The target is a VapC family toxin from a type II toxin-antitoxin system of unclassified Theionarchaea, possibly a single domain of the protein. The site is mostly helical, spanning residues 36 to 47 and 55 to 66, and is bordered by Tyr34 and the stretch from Lys72 to Lys75.

Target sequence: MDFVMDANVLGEACKNNEKAVELLSRIRNHQVIYCTEIFDEYKPLSKKRSCKNPRLIQEWLHDLITKSGYGKKIKINENINSCFRRLVKRRKFKRKDIIYINTAQKTNDKLLIAFEWHFRNADRCISELKIKRLDLENALDIM

Starting minibinder, 65 residues: NSDAELIPLSGVDDSKFKEYFKAFLEIEQAFDKAAAGAKSDEEFERLNRALRAALAVLMREFFGQ

Structure prediction before any mutation:
């Protein structure tokens, strides 16, 4: 299965969240789809002093780029769906996170692992684009 | 062997891996800058293949003898 993964999964793994750590292990049997902007959000998490698992994150990022079939980097145009434009205008969704929506929309399986409050606010818009939003537990259940 | 994954990372010393990973990210960043100028999906894909080839060389330099 092809997944788009919010950087917050790596943030939770840095805190030793057991479900996030397990997700990073299981997702290796699937494919992570990302773009330059998404990877730029991943990179700082491997360097944070507060990260309890820096080697785990660094190896995961290394494998994402170097292992064929595990990570796929695609080019994404910056477009904003009108449903999301209204949410951003009302400060119910973060404009910087539109890139996750645009990336998921271009994937075969349209699976997005994201669980912060602003993604939950966007569930109607996400569903209209045929994207399935997953929290940590839901993602683990289908891996 | 066309990929760099023949060198196991699980046994690599943390200090050496940290040094390697710093160089790894510098190379990745340089290729992202080049890829930002890509005018087609084919050029973007070629640059990503070149990135993986450069990273394979880096792995051999750090761990391959």
């Amino acid at each position: 299965m092809d997944f788009v993964m919010d950087a917050n999964v790596l943030g939770e793994a840095c805190k030793n969240n057991e479900k996030a750590v397990e997700l990073l292990s299981r997702i290796r049997n699937h494919q992570v789809i990302y773009c330059t902007e998404i990877f730029d959000e991943y990179k700082p998490l491997s360097k944070k002093r507060s990260c309890k698992n820096p080697r785990l994150i660094q190896e995961w990022l290394h494998d994402l780029i170097t292992k064929s079939g595990y990570g796929k980097k695609i080019k994404i145009n910056e477009n904003i769906n009108s449903c999301f434009r209204r949410l951003v205008k009302r400060r119910k969704f973060k404009r910087k996170d539109i890139i996750y929506i645009n990336t998921a929309q271009k994937t075969n399986d349209k699976l997005l692992i994201a669980f912060e409050w602003h993604f939950r606010n966007a569930d109607r818009c996400i569903s209209e684009l045929k994207i399935k939003r997953l929290d940590l537990e839901n993602a683990l259940d289908i891996m | 062997n066309s990929d760099a994954e023949l060198i196991p990372l699980s046994g690599v010393d943390d200090s050496k891996f940290k040094e390697y990973f710093k160089a790894f990210l510098e190379i990745e960043q340089a290729f992202d800058k080049a890829a930002a100028g890509a005018k087609s999906d084919e050029e973007f894909e070629r640059l990503n293949r070149a990135l993986r080839a450069a990273l394979a060389v880096l792995m051999r330099e750090f761990f391959g003898q």

Every structure and effect described here is a computational prediction, judged at the interface and never measured. Each variant carries one or more swaps in the binder and is compared with the template, the best design up to that point.

## Variant 1

Problem: Is F17A predicted to bind worse than the template?

Solution: Yes, it is worse. Phe17, in the binder's second helix, lies against the target's Arg55, Gln58 and Glu59. Alanine only grazes Arg55, and the binder's Phe24 also loses target Thr66. Long polar side chains have hydrocarbon stems, which the ring probably covers far better than a methyl group can.

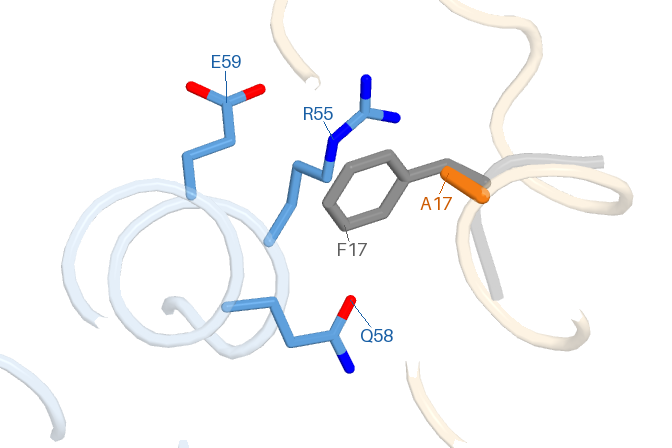
F17A beside target Arg55, Gln58 and Glu59, with the old side chain gray, the new one orange and target residues blue. Throughout, dashed lines are the polar contacts of just the one model drawn; the text counts only contacts that most of the models share.

## Variant 2

Problem: Up, down or flat: predicted binding after E5Q/S10G/F24Q/N48V?

Solution: Far down, and the binder can no longer be placed reliably. Its Glu5, Ser10 and Asn48 make only glancing contacts in the template, whereas Phe24 rests on the target's His62, Ile65 and Thr66. Polar glutamine on that patch is a likely cause, though the swaps cannot be separated.

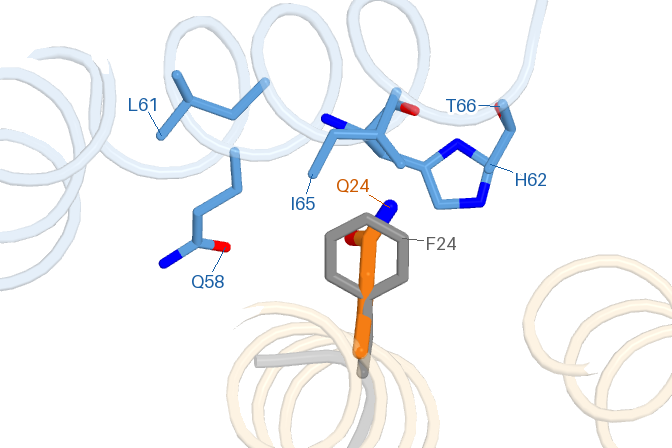
F24Q near target Gln58, Leu61, His62, Ile65 and Thr66, with the variant laid onto the template's pose.

## Variant 3

Problem: Is L25V a good idea or a bad idea for binding?

Solution: A bad idea; predicted binding drops. Leu25, in the binder's second helix, leans on the target's Lys43, while the shorter valine merely brushes Lys43 and Lys47. Reach seems to matter here. The binder's Glu28 also ends up near target Asp40, pairing two negative charges.

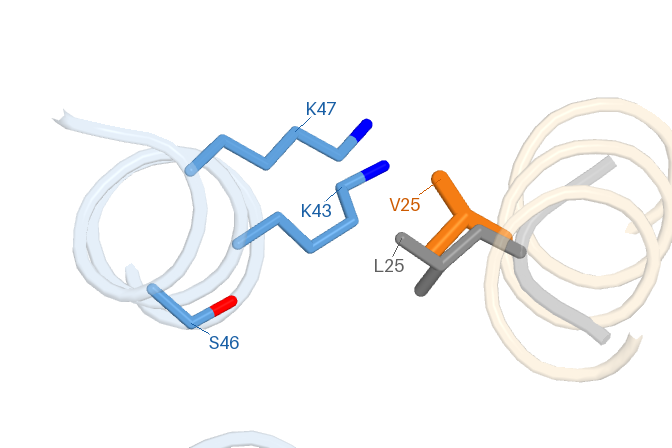
L25V with target Lys43, Ser46 and Lys47.

## Variant 4

Problem: How does F24L compare with the template in predicted binding?

Solution: It probably matches it, and the template stays. Leucine keeps the target's His62 and Ile65 but gives up Thr66, while the binder's Leu25 gains target Phe39 and its Leu55 gains Ile65. Position 24 apparently does not need a ring if the side chain remains large and hydrophobic.

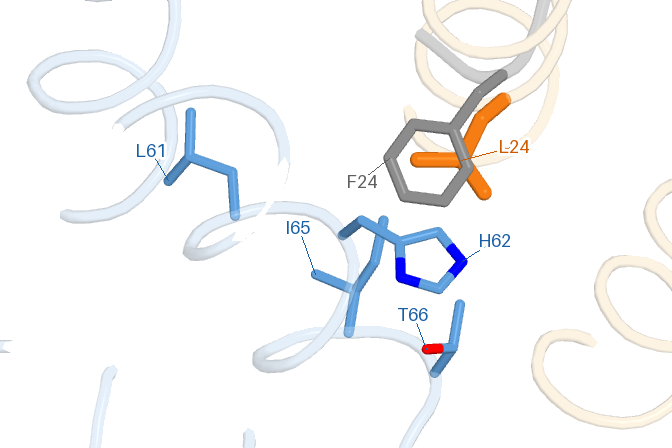
F24L with target Leu61, His62, Ile65 and Thr66.

## Variant 5

Problem: Is F17E/N48A/L51P expected to bind worse than the template?

Solution: Yes, far worse, with no dependable pose. Glutamate replaces the binder's Phe17 ring with a negative charge near target Glu59. In the binder's third helix, Asn48 and Leu51 have little target contact to lose, but proline could break the helix itself. Either problem might be enough.

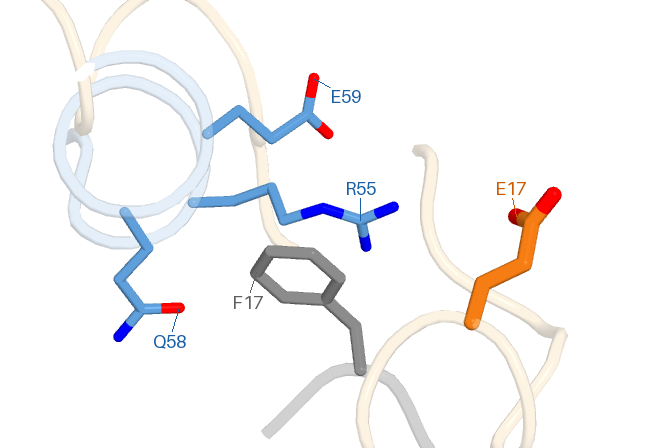
F17E near target Arg55, Gln58 and Glu59, with the variant laid onto the template's pose.

## Variant 6

Problem: Does predicted binding go up, down or stay flat after D3E/L25F/A38L?

Solution: Down. The binder's Phe25 keeps target Lys43 and adds Phe39, but neighbouring Phe21 loses target Leu61. In the binder's loop, Leu38 lacks the backbone hydrogen bond that Ala38 makes to target Lys75. Position 3 has no lasting contact either way. The losses may outweigh the gain, but no single swap can be blamed.

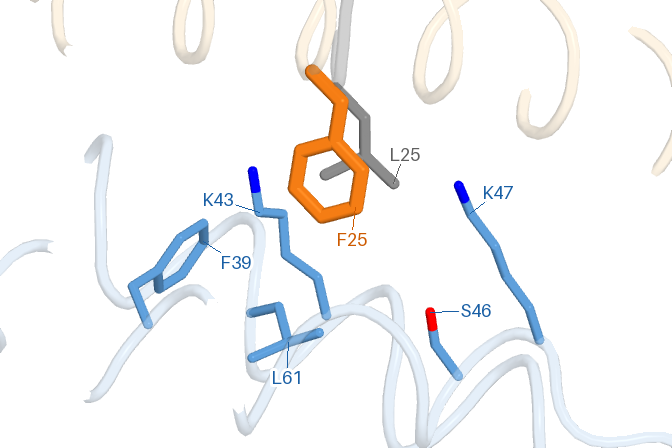
L25F with target Phe39, Lys43, Ser46, Lys47 and Leu61.

## Variant 7

Problem: L55H: good idea or bad idea for binding?

Solution: Bad idea; computed affinity falls. Leu55, in the binder's third helix, sits against the target's Thr66, whereas histidine only skims Ile65 and Thr66. The binder's Glu28 also loses its salt bridge to target Lys43. A flat, polar ring probably fits here less well than an aliphatic side chain.

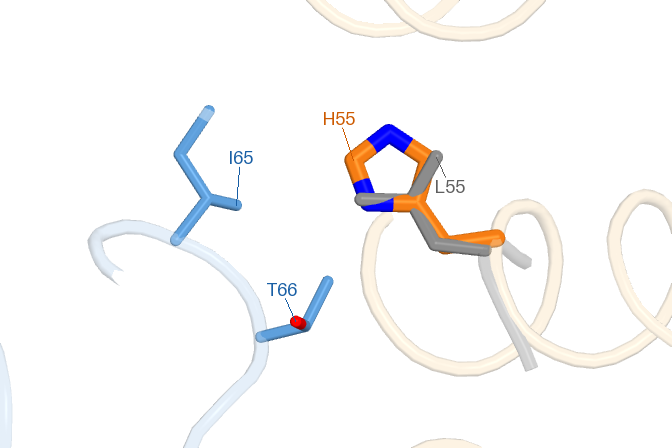
L55H with target Ile65 and Thr66.

## Variant 8

Problem: How is F17D predicted to fare against the template?

Solution: It probably underperforms by a wide margin, and no convincing complex emerges. This swap alone removes the ring covering the target's Arg55, Gln58 and Glu59. Aspartate might seem a partner for Arg55, but it is short, costly to strip of water and potentially repelled by Glu59.

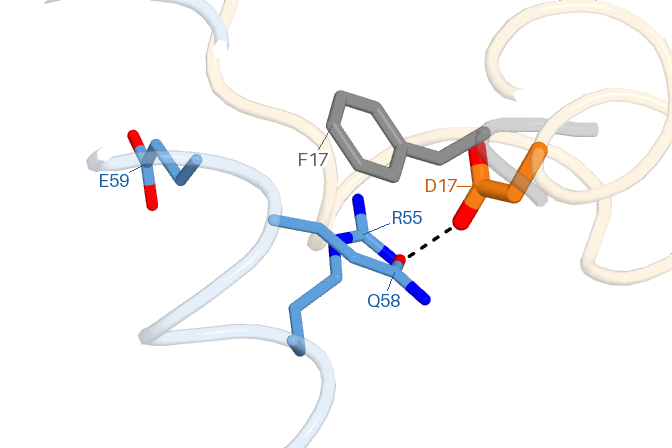
F17D with target Arg55, Gln58 and Glu59.

## Variant 9

Problem: Does E5V/N48S/A50E bind worse than the template in the prediction?

Solution: Yes, it is worse. The binder's Glu5 and Asn48 lightly touch the target's Lys67 and Lys73 respectively, and their replacements lose even that. Position 50 stays off the interface. New hydrogen bonds appear from binder Asp32 to target Thr36 and from the backbone of binder Ala36 to target Lys75, so the contacts do not readily explain the decline.

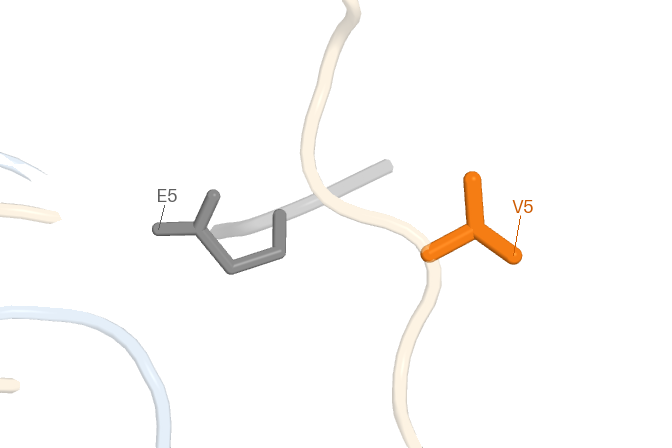
E5V, with the old binder laid onto the new pose and no target residue close enough to draw.

## Variant 10

Problem: Up, down or flat: expected binding after Y20N?

Solution: Sharply down. Tyr20, in the binder's second helix, both lies against the target's His62 and hydrogen bonds to it. Asparagine can form hydrogen bonds too, but appears too short and hardly meets His62. New contacts elsewhere, including binder Asn48 against target Lys73, do not compensate.

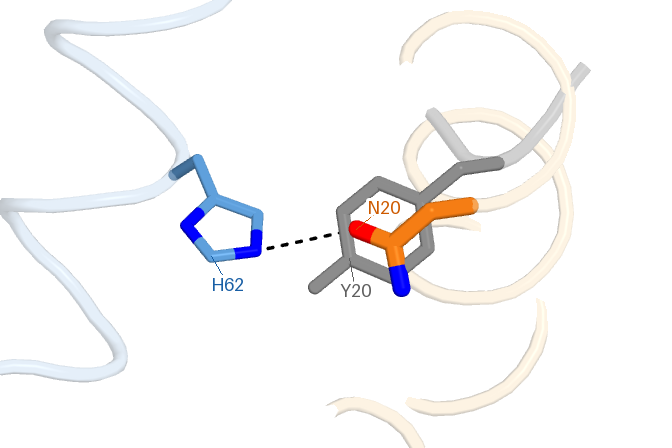
Y20N with target His62.

## Variant 11

Problem: Is F17V a good or a bad idea for binding?

Solution: Bad; predicted binding weakens. Valine holds on to the target's Arg55 but lets go of Gln58 and Glu59. Taken with alanine and aspartate, this suggests that binder position 17 needs breadth as well as hydrophobicity.

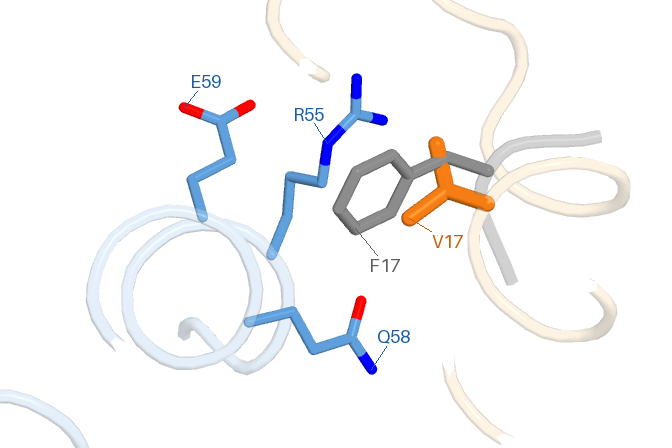
F17V with target Arg55, Gln58 and Glu59.

## Variant 12

Problem: How does D3N/L9F/F24N/E28S affect predicted binding relative to the template?

Solution: It probably falls far short, and its position on the target is uncertain. The binder loses Phe24's hydrophobic surface and Glu28's salt bridges to target Lys43 and Lys73. Its loop residue Leu9, which touches target His62 and bonds through its backbone to Arg55, grows bulkier. Binder Asp3 has no regular contact, but any of the other swaps could be responsible.

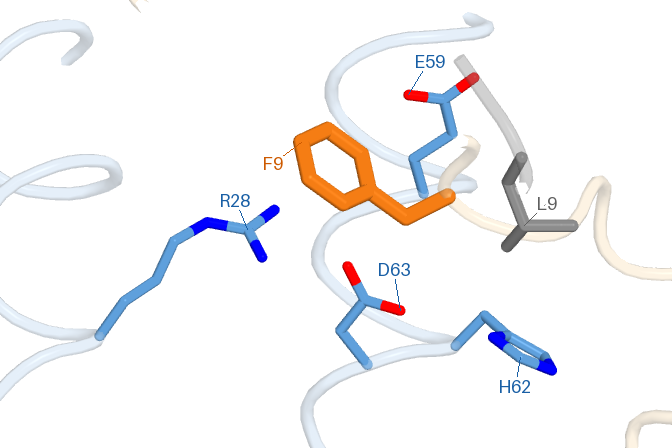
L9F with target Arg28, Glu59, His62 and Asp63.

## Variant 13

Problem: Is L55I predicted to bind worse than the template?

Solution: No, it is better, and it becomes the template. Isoleucine rests on the target's Thr66 just as leucine does, while binder Phe24 loses Thr66 and binder Glu28 loses target Ile65. The contacts do not account for the gain; the different branching may simply fit more snugly.

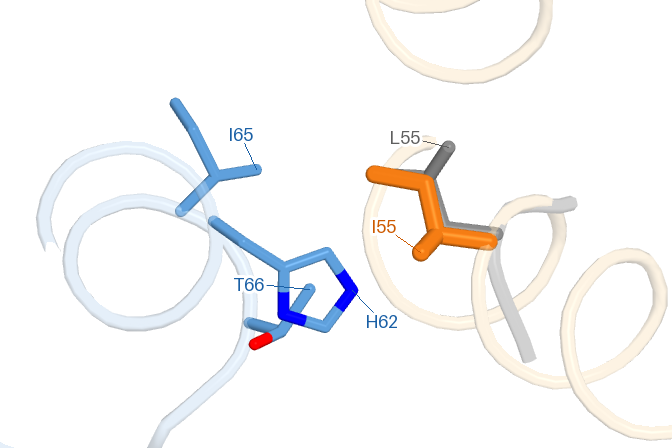
L55I with target His62, Ile65 and Thr66.

## Variant 14

Problem: Is modelled binding up, down or flat after K18Q/Q29A/A36K?

Solution: Up, and all three swaps, in the binder's second helix, join the template. Gln18 forms a hydrogen bond to target Gln58, where lysine has no stable partner. Position 29 grazes target Lys43 before and after, and Lys36 gives up alanine's backbone hydrogen bond to target Lys75. The glutamine pairing is a plausible contributor, but it is not tested alone.

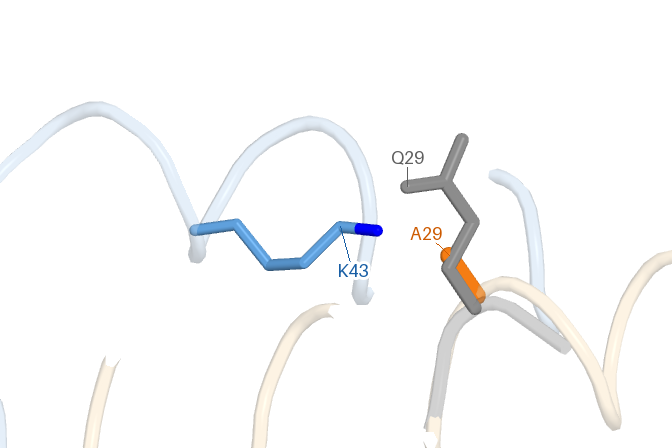
Q29A with target Lys43.

## Variant 15

Problem: E28Y/A38I/F62V: good idea or bad idea for binding?

Solution: Bad idea; expected affinity drops. The binder's Tyr28 keeps target Phe39, adds Ile65 and hydrogen bonds to Lys73, but forfeits glutamate's salt bridges to Lys43 and Lys73. Binder Ile38 gains a backbone hydrogen bond to target Lys75. The lost charge may matter, although shrinking the binder's Phe62, away from the interface, could also loosen its fold.

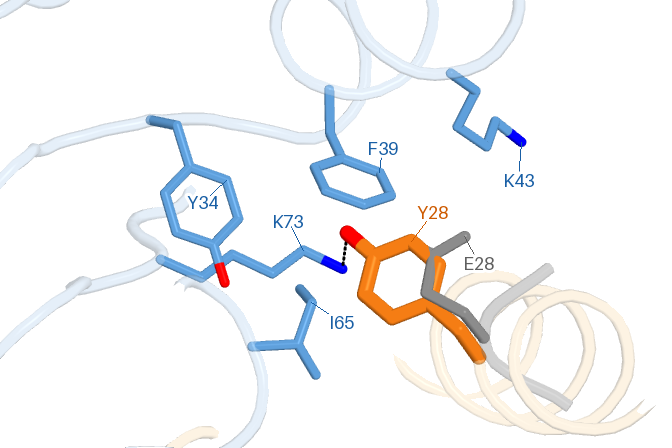
E28Y with target Tyr34, Phe39, Lys43, Ile65 and Lys73.

## Variant 16

Problem: How does E5Y/D13M/Q18E/F44Y measure up to the template in predicted binding?

Solution: It probably underperforms. The binder's Tyr44 lies along the target's Lys73, Ile74 and Lys75 as phenylalanine does, and contacts at binder positions 5 and 13 are unchanged. Glu18 loses the hydrogen bond to target Gln58, and binder Asn48 leaves target Lys73. This fits a useful role for Gln18 without proving it.

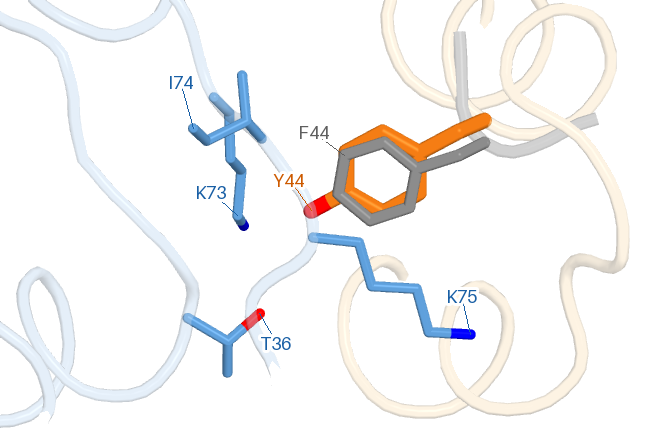
F44Y with target Thr36, Lys73, Ile74 and Lys75.

## Variant 17

Problem: Is D41Q expected to bind worse than the template?

Solution: No, it is about equivalent, and the template is unchanged. Asp41, early in the binder's third helix, makes no consistent contact. The longer glutamine hydrogen bonds to the backbone of target Lys75, but an exposed bond may do little more than replace one made with water.

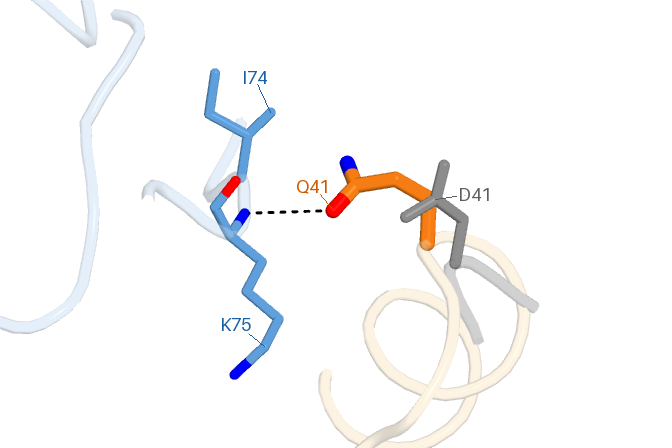
D41Q with target Ile74 and Lys75.

## Variant 18

Problem: Up, down or flat: predicted binding after D41Q/F44L/N48M/F63L?

Solution: Up, and this becomes the template. The binder's Gln41 now bonds to the backbone of target Lys73 and Lys75 and touches Ile74. Leu44 keeps phenylalanine's partners, Met48 adds target Ile65 to asparagine's Lys73 contact, and Leu63 stays off the interface. The gain comes despite binder Glu28 losing its salt bridge to Lys73. Since D41Q alone is neutral, its companions seem necessary: smaller Leu44 may let Gln41 settle closer, while Met48 adds hydrophobic reach.

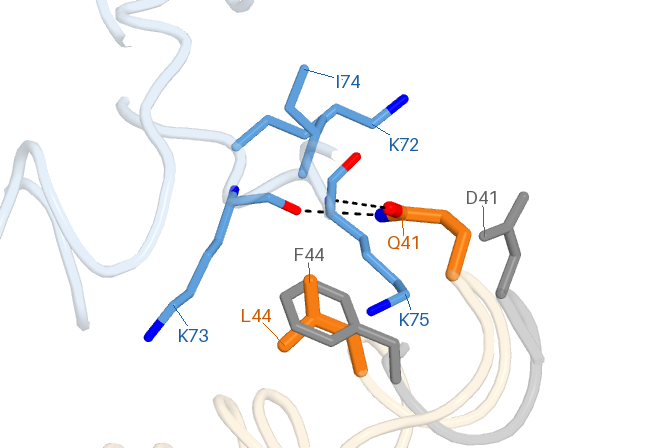
F44L and D41Q with target Lys72, Lys73, Ile74 and Lys75.

## Variant 19

Problem: Is S10K/K39D/M48S/I55V a good or a bad idea for binding?

Solution: A very bad one; predicted binding plunges and no trustworthy pose remains. The binder's Met48, against target Ile65 and Lys73, and its Ile55, against Thr66, both shrink, probably thinning the third helix's hydrophobic face. Its loop residues Ser10 and Lys39 make only faint contacts, but both change charge and may contribute.

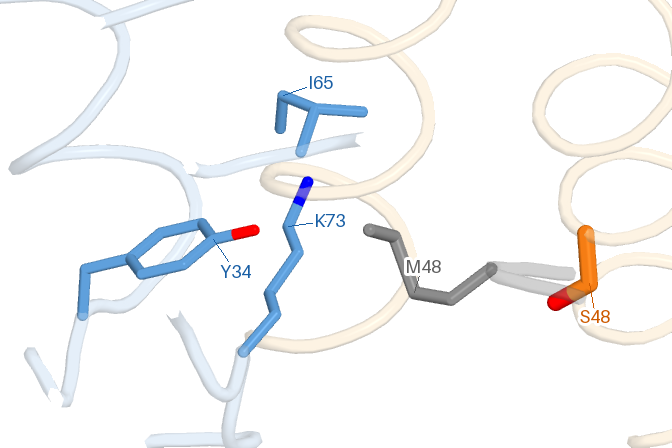
M48S near target Tyr34, Ile65 and Lys73, with the variant laid onto the template's pose.

## What the target wants

The best design is variant 18, which carries K18Q/Q29A/A36K/D41Q/F44L/N48M/L55I/F63L. It is predicted to bind far better than the start, with a confidently modelled interface.

Final sequence: NSDAELIPLSGVDDSKFQEYFKAFLEIEAAFDKAAKGAKSQEELERLMRALRAAIAVLMREFLGQ

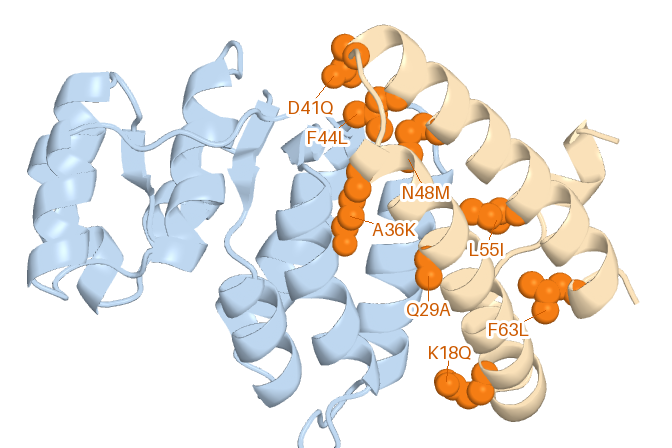
The whole final complex, with the target pale blue, the binder pale orange and side chains that differ from the start as orange spheres.

The predictions favor large side chains along the binder's second helix: phenylalanine at 17 over the target's Arg55, Gln58 and Glu59, tyrosine at 20 against His62, phenylalanine or leucine at 24 on His62 and Ile65, and leucine at 25 reaching Lys43. On the binder's third helix they favor isoleucine at 55 against target Thr66. With evidence only from combined swaps, they also favor Leu44 and Met48 covering target Ile65 and Lys73 to Lys75.

Around this core, the favored design uses polar partners. Binder Gln18 meets target Gln58, and binder Gln41 bonds to the target backbone. Salt bridges join the binder's Asp14, Glu28, Asp32 and Lys36 to the target's Arg55, Lys43, Lys73 and Asp40 respectively, though none is tested alone.

The predictions argue against small or acidic residues at binder position 17, shortening 20 or 25, and histidine at 55. Polar residues at 24 and proline in the third helix are also suspect, though they appear only alongside other swaps.